Mutations in a minibinder against a Nannocystis DUF4168 domain-containing protein

The target is a DUF4168 domain-containing protein from Nannocystis, possibly a single domain of it: MFLALVVACGGSGGKVDQAVAIAKELREKPDEAEKILGAHQMTAEQWETLMYEIADDPAMAEQFEAGLQKK

The starting binder is: SSFVERMIEVVEKYAGGKVDRLVHLVILILLDEEDREEAERELKEIIEEYKGDKEKAIEKMVELLKKVDEIVKERQ

In silico complex, binder last:
Amino acid sequence: MFLALVVACGGSGGKVDQAVAIAKELREKPDEAEKILGAHQMTAEQWETLMYEIADDPAMAEQFEAGLQKK
Amino acid sequence: SSFVERMIEVVEKYAGGKVDRLVHLVILILLDEEDREEAERELKEIIEEYKGDKEKAIEKMVELLKKVDEIVKERQ
Repeated sequence: MFLALVVACGGSGGKVDQAVAIAKELREKPDEAEKILGAHQMTAEQWETLMYEIADDPAMAEQFEAGLQKK
Repeated sequence: SSFVERMIEVVEKYAGGKVDRLVHLVILILLDEEDREEAERELKEIIEEYKGDKEKAIEKMVELLKKVDEIVKERQ
């Protein structure tokens, strides 16, 4: 059981940090969403799925919210 | 904006689960502290008032996202 926890902790943090970076760019240029996502090698569909995953997981949502509030 | 339009589609498509949290995340992305507080209050009222009526709650959340989009457009 303990080894599985270590693997799980590594997988989700990077996605949320990437989502925060994208979100900050989207805030400044919301009409350029496809360009911003493309620069991050992400389709709009992938972004939408990622946002829903973050919303569905309280820990990811808290990390995302905290990231948006940092400078 | 194209971002808001796509997020409205997601809200309508995934009308179950954590849609209210998704809408809240969109508000956090788009609005600064001054405008965000009012939008967050409206979202909370929608969730509480329409808790038993998912279709109406979704309709009101979409209306809220359209208002947020208008605020963003005025700021651009």

All structures and effects on binding here are computational predictions, and none has been measured by experiment.

The first design mutates binder Phe3 to Met and Ile29 to Val, and it ranks worse than the start. Phe3, in helix 1, lies against target Leu26 and Trp47; methionine keeps Trp47 but trades Leu26 for Ala33 and Leu37. In helix 2, Ile29 meets target Ala23, Met51 and Phe64, and the shorter valine lets go of Met51, though it gains a backbone hydrogen bond to Arg27. Either mutation could loosen the hydrophobic packing, and the start remains the running best.

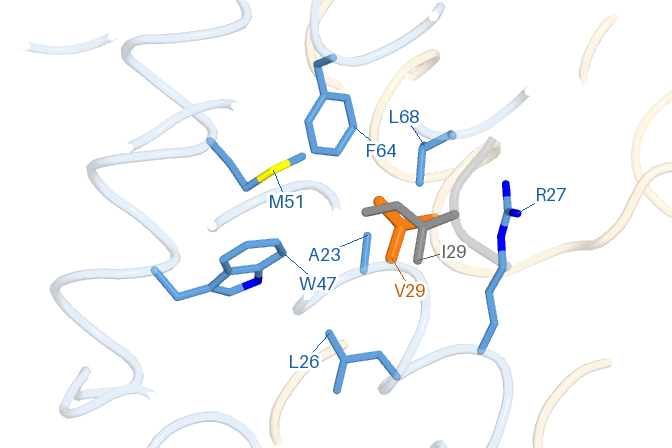
Binder Ile29 to Val near target Ala23, Met51 and Phe64, with the old side chain gray, the new one orange and target residues blue. Dashes in these pictures mark polar contacts in a single prediction; the description keeps to bonds found in a majority of the models.

Binder His24 to Lys is predicted to be neutral. The histidine, in helix 2, has no lasting contact with the target, and the lysine only grazes target Glu65. The charges are complementary, but no salt bridge forms, and the mutation is not kept.

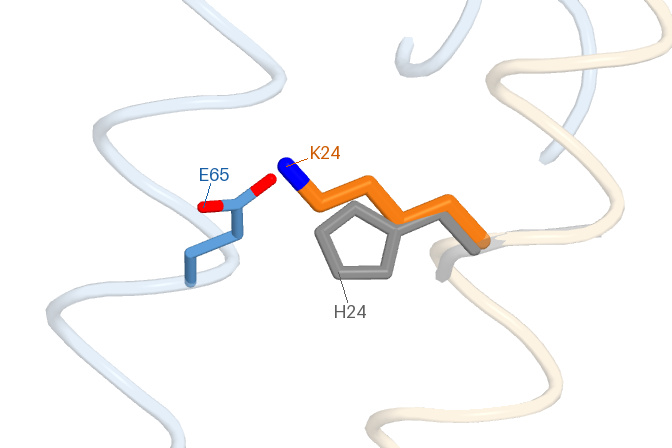
Binder His24 to Lys, with target Glu65.

With binder Asp32 to Asn, the design ranks about the same as the start. This loop aspartate just brushes target Arg27, and the uncharged asparagine makes no steady contact. So marginal an interaction seems to cost little to lose, and the start stands.

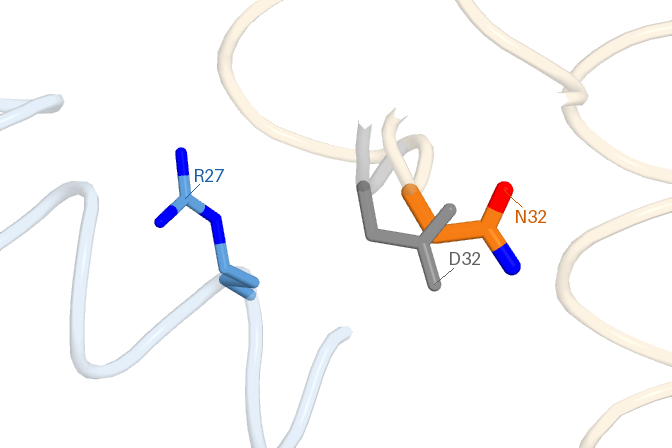
Binder Asp32 to Asn, with target Arg27.

Mutating binder Arg6 to Glu and Ile29 to Thr is computed to be strongly unfavorable. Arg6, in helix 1, rests on target Ala44 and forms a salt bridge with Glu48. Glutamate replaces that attraction with a like charge, and binder Glu9 now sits near the same carboxylate. Threonine at 29 keeps target Ala23 and hydrogen bonds to Arg27 through the backbone, but loses Met51 and Phe64. Repulsion and poorer packing are both plausible causes, and both mutations are dropped.

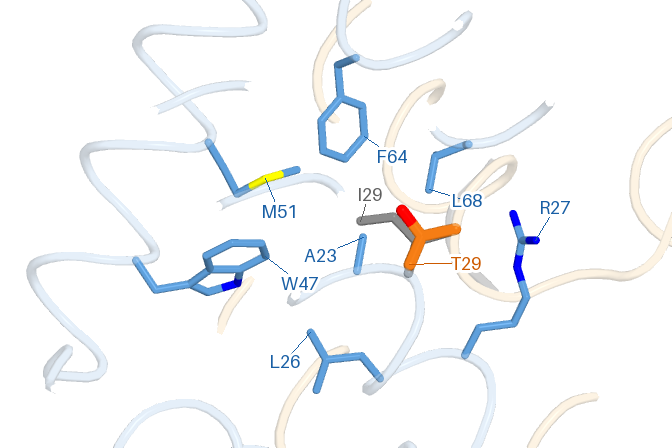
Binder Ile29 to Thr, with target Ala23, Arg27, Met51 and Phe64.

The next design combines binder Val10 to Ile, Leu22 to Val, Ile29 to Lys and Leu31 to Glu, and it ranks far worse. In the start, Val10 touches target Glu48, Leu22 and Ile29 both meet Met51, and Leu31 skims Arg27. The variant cannot be placed on the target reliably, so its contacts are unknown. A lysine in the hydrophobic site of Ile29 is a reasonable suspect, but nothing isolates it. The start is retained.

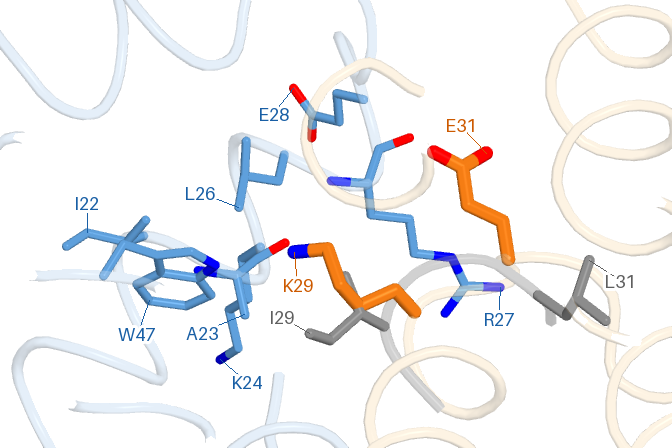
Binder Ile29 to Lys and Leu31 to Glu, laid onto the earlier design's pose, near target Ala23, Leu26, Arg27 and Trp47.

Binder Lys18 to Tyr is predicted to be harmless, with no gain either. From the loop before helix 2, the lysine lies against target Ala55 and Asp56, while the tyrosine lies against Tyr52 and Asp56. One set of contacts apparently substitutes for the other, suggesting that a positive charge is dispensable here. Lys18 stays.

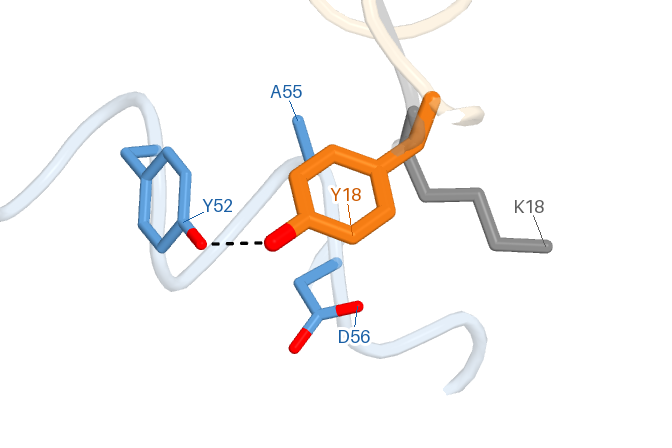
Binder Lys18 to Tyr, with target Tyr52, Ala55 and Asp56.

Taken together, binder Met7 to Tyr, Tyr14 to Asn, Lys18 to Tyr and Leu31 to Tyr are predicted to destabilize the complex greatly. No dependable binding pose emerges. Since Tyr18 is tolerated alone, suspicion falls on the others: Asn14 removes a ring that sits against target Tyr52, and Tyr7 and Tyr31 add bulk where the original side chains hardly reach the target. None is carried forward.

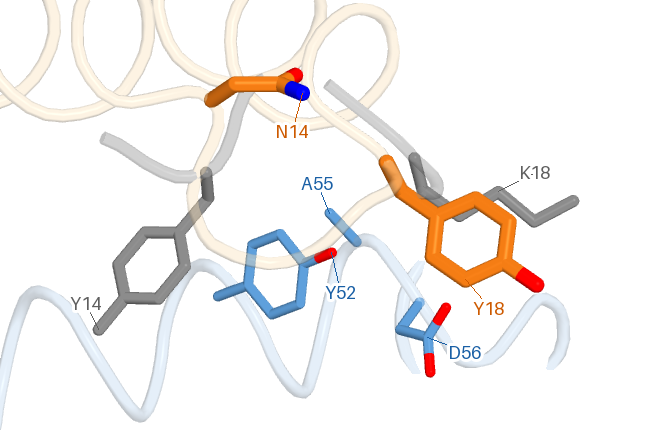
Binder Lys18 to Tyr and Tyr14 to Asn, laid onto the earlier design's pose, with target Tyr52, Ala55 and Asp56.

A design with binder Arg6 to Lys, Val10 to Ala, His24 to Lys and Leu25 to Phe ranks better and becomes the running best. In helix 1, Lys6 takes target Glu34 as its salt-bridge partner and also touches Ala33 and Ala44, while binder Lys13 now pairs with target Glu48. Ala10 keeps Glu48 and adds packing and a backbone hydrogen bond with target Tyr52, perhaps because a smaller side chain lets the helix approach. Binder Leu22 also reaches Tyr52, and binder Tyr14 hydrogen bonds to target Asp56.

In helix 2, Phe25 keeps the leucine's contacts with target Ile54, Ala55 and Phe64, gives up Met51, and spreads onto Ala61 and Glu65, a broad surface suited to a ring. Lys24 now forms a salt bridge with Glu65, which it does not do as a lone mutation. Binder Ile29 leaves target Met51 and Phe64. The interface rearranges as a whole, so the credit belongs to the combination.

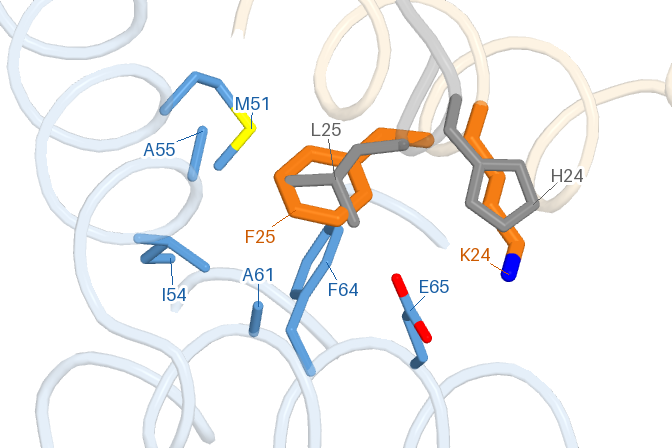
Binder Leu25 to Phe and His24 to Lys, with target Met51, Ile54, Ala55, Ala61, Phe64 and Glu65.

On this background, binder Met7 to Tyr, Tyr14 to Asp, Leu28 to Met and Ile29 to Met are computed to be highly unfavorable. Tyr7 gains packing on target Met51, and Met28 extends to Leu68 and Gln69. However, Asp14 loses the tyrosine's hold on target Tyr52 and Asp56, and Met29 keeps Ala23 but loses Arg27 and Leu68. The binder's N-terminus also comes away from target Pro30 and Asp31. The losses evidently outweigh the gains, and the set is discarded.

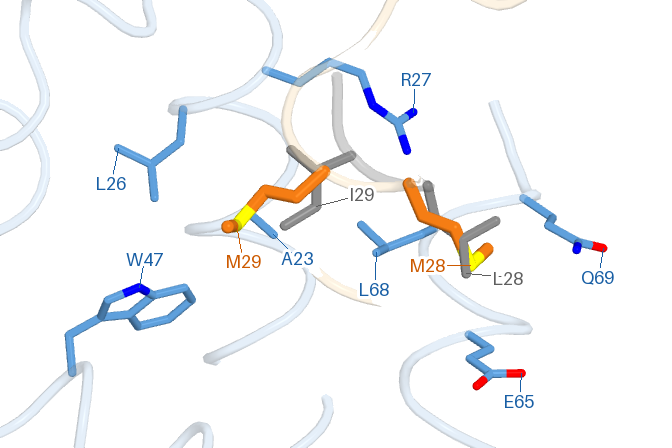
Binder Leu28 to Met and Ile29 to Met, with target Ala23, Arg27, Glu65, Leu68 and Gln69.

Binder Lys51 to Glu leaves the ranking essentially unchanged. Neither side chain at this loop position engages the target, which probably explains why even a charge reversal passes unnoticed. It is not adopted.

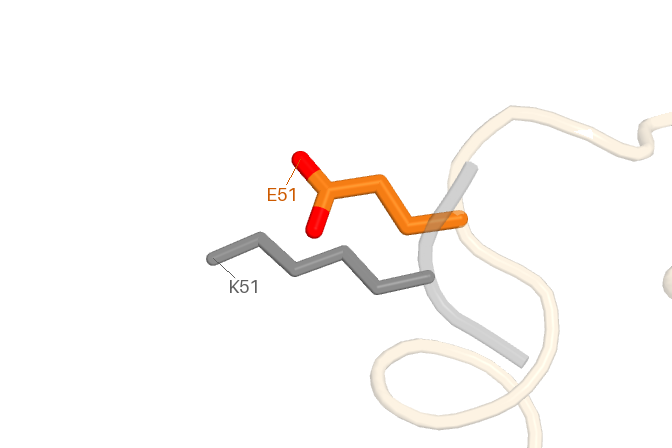
Binder Lys51 to Glu, with no target residue near enough to draw.

Changing binder Phe3 to Val is predicted to be harmful. In the running best, the ring contacts target Leu26, Pro30 and Trp47, and the residue's backbone hydrogen bonds to that of Pro30. Valine reaches only Leu26 and Ala33, while binder Ser1 loses its packing on target Pro30 and Asp31 and binder Ser2 its backbone bond to Pro30. The large ring seems to seat the whole N-terminus, and it is retained.

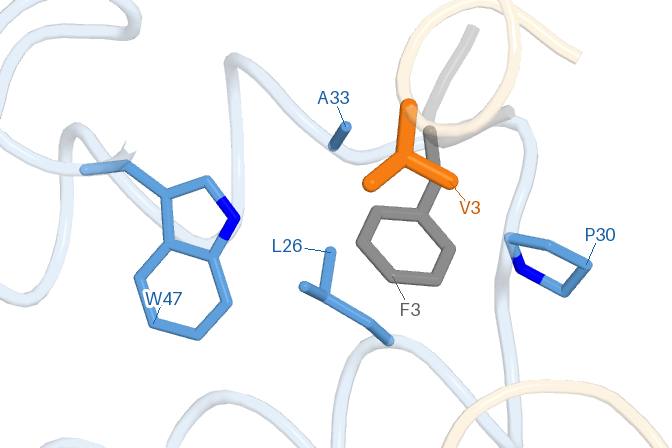
Binder Phe3 to Val, with target Leu26, Pro30, Ala33 and Trp47.

The pairing of binder Gly52 to Glu and Arg75 to Lys is predicted to be beneficial, and it becomes the running best. Neither position, one in a loop and the other in helix 4, contacts the target steadily before or after. Elsewhere, binder Met7 settles against target Trp47, binder Tyr14 moves its hydrogen bond from target Asp56 to Thr49, and the backbone bond to target Tyr52 passes from binder Ala10 to Lys18. These shifts do not clearly explain the gain, which may be indirect.

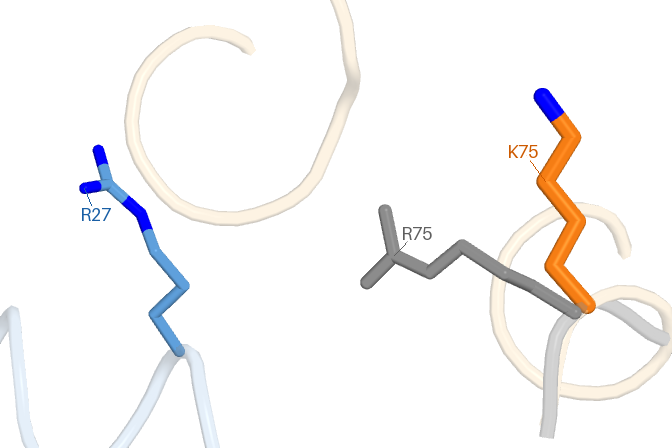
Binder Arg75 to Lys, with target Arg27.

Next come binder Ser1 to Asn, Ser2 to Tyr, Glu9 to Tyr and Arg21 to Asp, which together rank much worse. Ser2 hydrogen bonds to the backbone of target Pro30, Asp31 and Ala33, a job suited to a small hydroxyl side chain. Tyrosine loses those bonds and lies against Glu34 instead, while Asn1 keeps Pro30 but not Asp31. Tyr9 removes a like charge near target Glu48 yet hardly touches it, and Asp21 loses the arginine's hydrogen bond to the target Ala55 backbone. The disrupted N-terminus is a likely contributor, and nothing is kept.

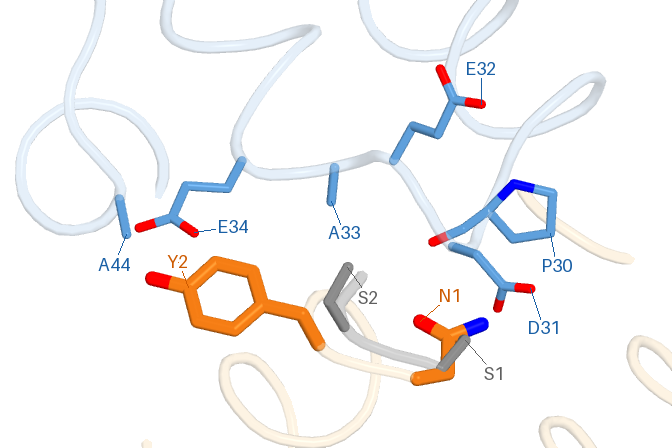
Binder Ser2 to Tyr and Ser1 to Asn, with target Pro30, Asp31, Ala33 and Glu34.

Binder Lys18 to Glu with Leu22 to Ser is predicted to be severely deleterious. Leu22, in helix 2, covers target Met51, Tyr52 and Ala55, whereas the small, polar serine retains only Tyr52. Glu18 loses the backbone hydrogen bond to Tyr52 and brings a negative charge to an acidic part of the target. Lost hydrophobic cover is a plausible cause, though the charge may share the blame. The running best stands.

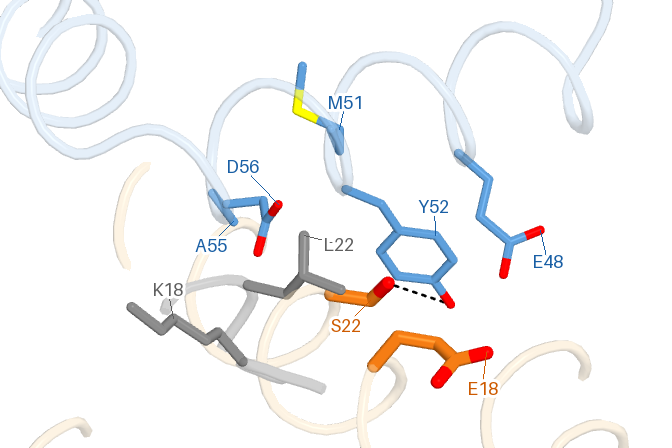
Binder Leu22 to Ser and Lys18 to Glu, with target Glu48, Met51, Tyr52, Ala55 and Asp56.

Mutating binder Ser2 to Gly and Ala10 to His is predicted to destabilize the complex substantially. Glycine has no hydroxyl to offer the target's backbone and only brushes Pro30, and binder Phe3 loses that proline too. His10 gains a hydrogen bond to target Glu48, but it adds bulk where the helix lies close to the target. The new bond apparently cannot make up for the rest, and both mutations are rejected.

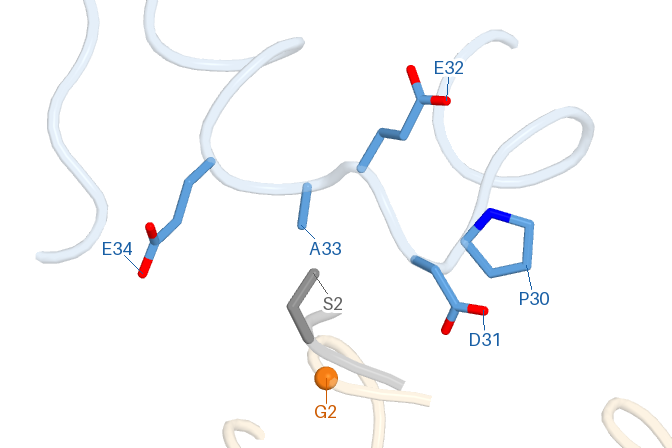
Binder Ser2 to Gly, with target Pro30, Asp31 and Ala33.

Binder Phe3 to Val, now on the background carrying Glu52 and Lys75, ranks far worse. Valine touches target Ala33 and Trp47 but loses Leu26 and Pro30, and binder Ser2 again loses hydrogen bonding to Pro30. The valine's partners differ between the two backgrounds, but the N-terminus loosens in both, supporting the idea that the ring anchors it. Phe3 stays.

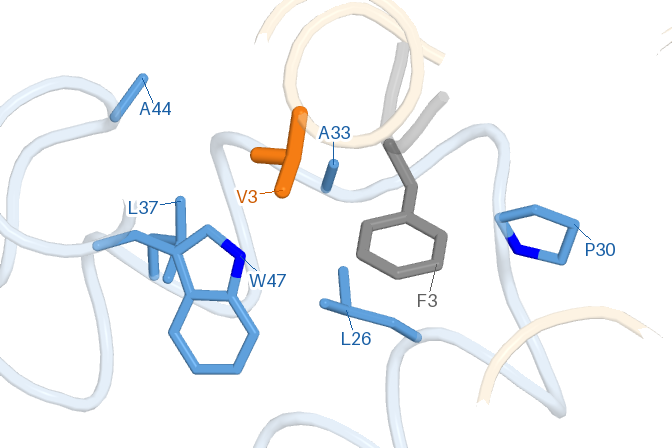
Binder Phe3 to Val, with target Leu26, Pro30, Ala33 and Trp47.

Replacing binder Arg21 with Val is predicted to be neutral. The arginine, in helix 2, touches target Ala55 and Ala61 and hydrogen bonds to the Ala55 backbone; valine keeps only the packing on Ala55. That hydrogen bond therefore seems expendable, although the mutation is not taken up.

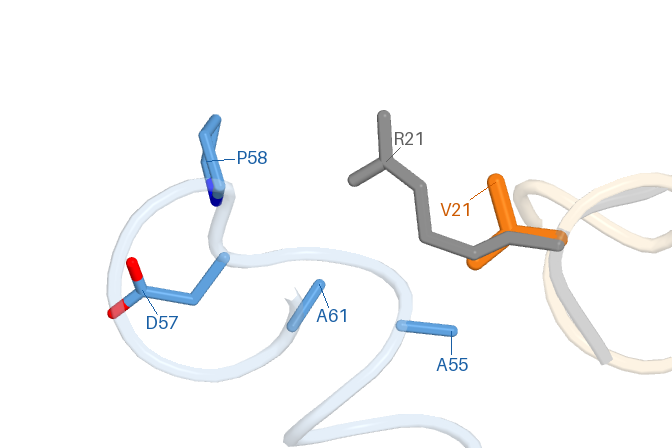
Binder Arg21 to Val, with target Ala55, Pro58 and Ala61.

Binder Gly17 to Pro is computed to be favorable and gives a new running best. The glycine only skims target Tyr52, and the proline makes no steady contact. Nearby, binder Ala10 regains its packing and backbone hydrogen bond with Tyr52, binder Tyr14 switches from target Thr49 back to Asp56, and binder Glu9 no longer sits close to target Glu48. Proline may help by stiffening the loop between helices 1 and 2.

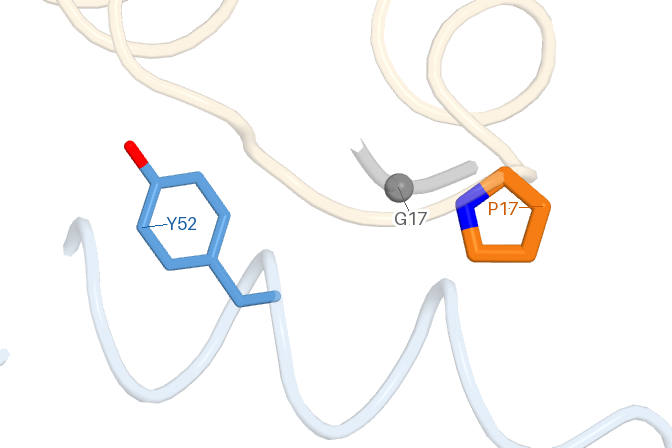
Binder Gly17 to Pro, with target Tyr52.

This is the best design overall, ranking far better than the start with a confidently predicted interface. It carries Arg6 to Lys, Val10 to Ala, Gly17 to Pro, His24 to Lys, Leu25 to Phe, Gly52 to Glu and Arg75 to Lys: SSFVEKMIEAVEKYAGPKVDRLVKFVILILLDEEDREEAERELKEIIEEYKEDKEKAIEKMVELLKKVDEIVKEKQ

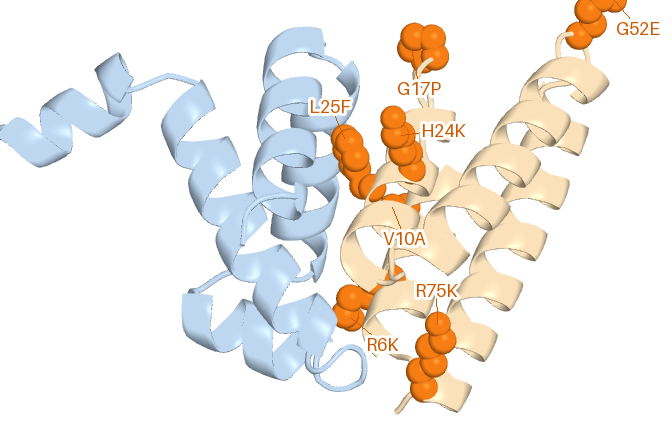
The final complex, with the target pale blue, the binder pale orange and the side chains that differ from the start as orange spheres.

The predictions favor a binder that lays helices 1 and 2 across this target's hydrophobic surface. The clearest preference is for a large ring at binder position 3, against target Leu26, Pro30 and Trp47, beside a serine at 2 that bonds to the target's backbone. Mutations tested only in groups also point to leucine at 22 over target Met51, phenylalanine at 25 against Ile54 and Phe64, isoleucine at 29 against Ala23 and Leu68, and a small residue at 10 and tyrosine at 14 against Tyr52. Around that core, binder lysines at 6, 13 and 24 pair with target Glu34, Glu48 and Glu65, and proline is favored in the loop at 17. Binder positions 18, 21, 32 and 51 each tolerate a substitution. The models argue against shrinking Phe3 and, less directly, against replacing Ser2 or Tyr14, putting polar side chains at 22 or 29, or facing target Glu48 with an acid at 6.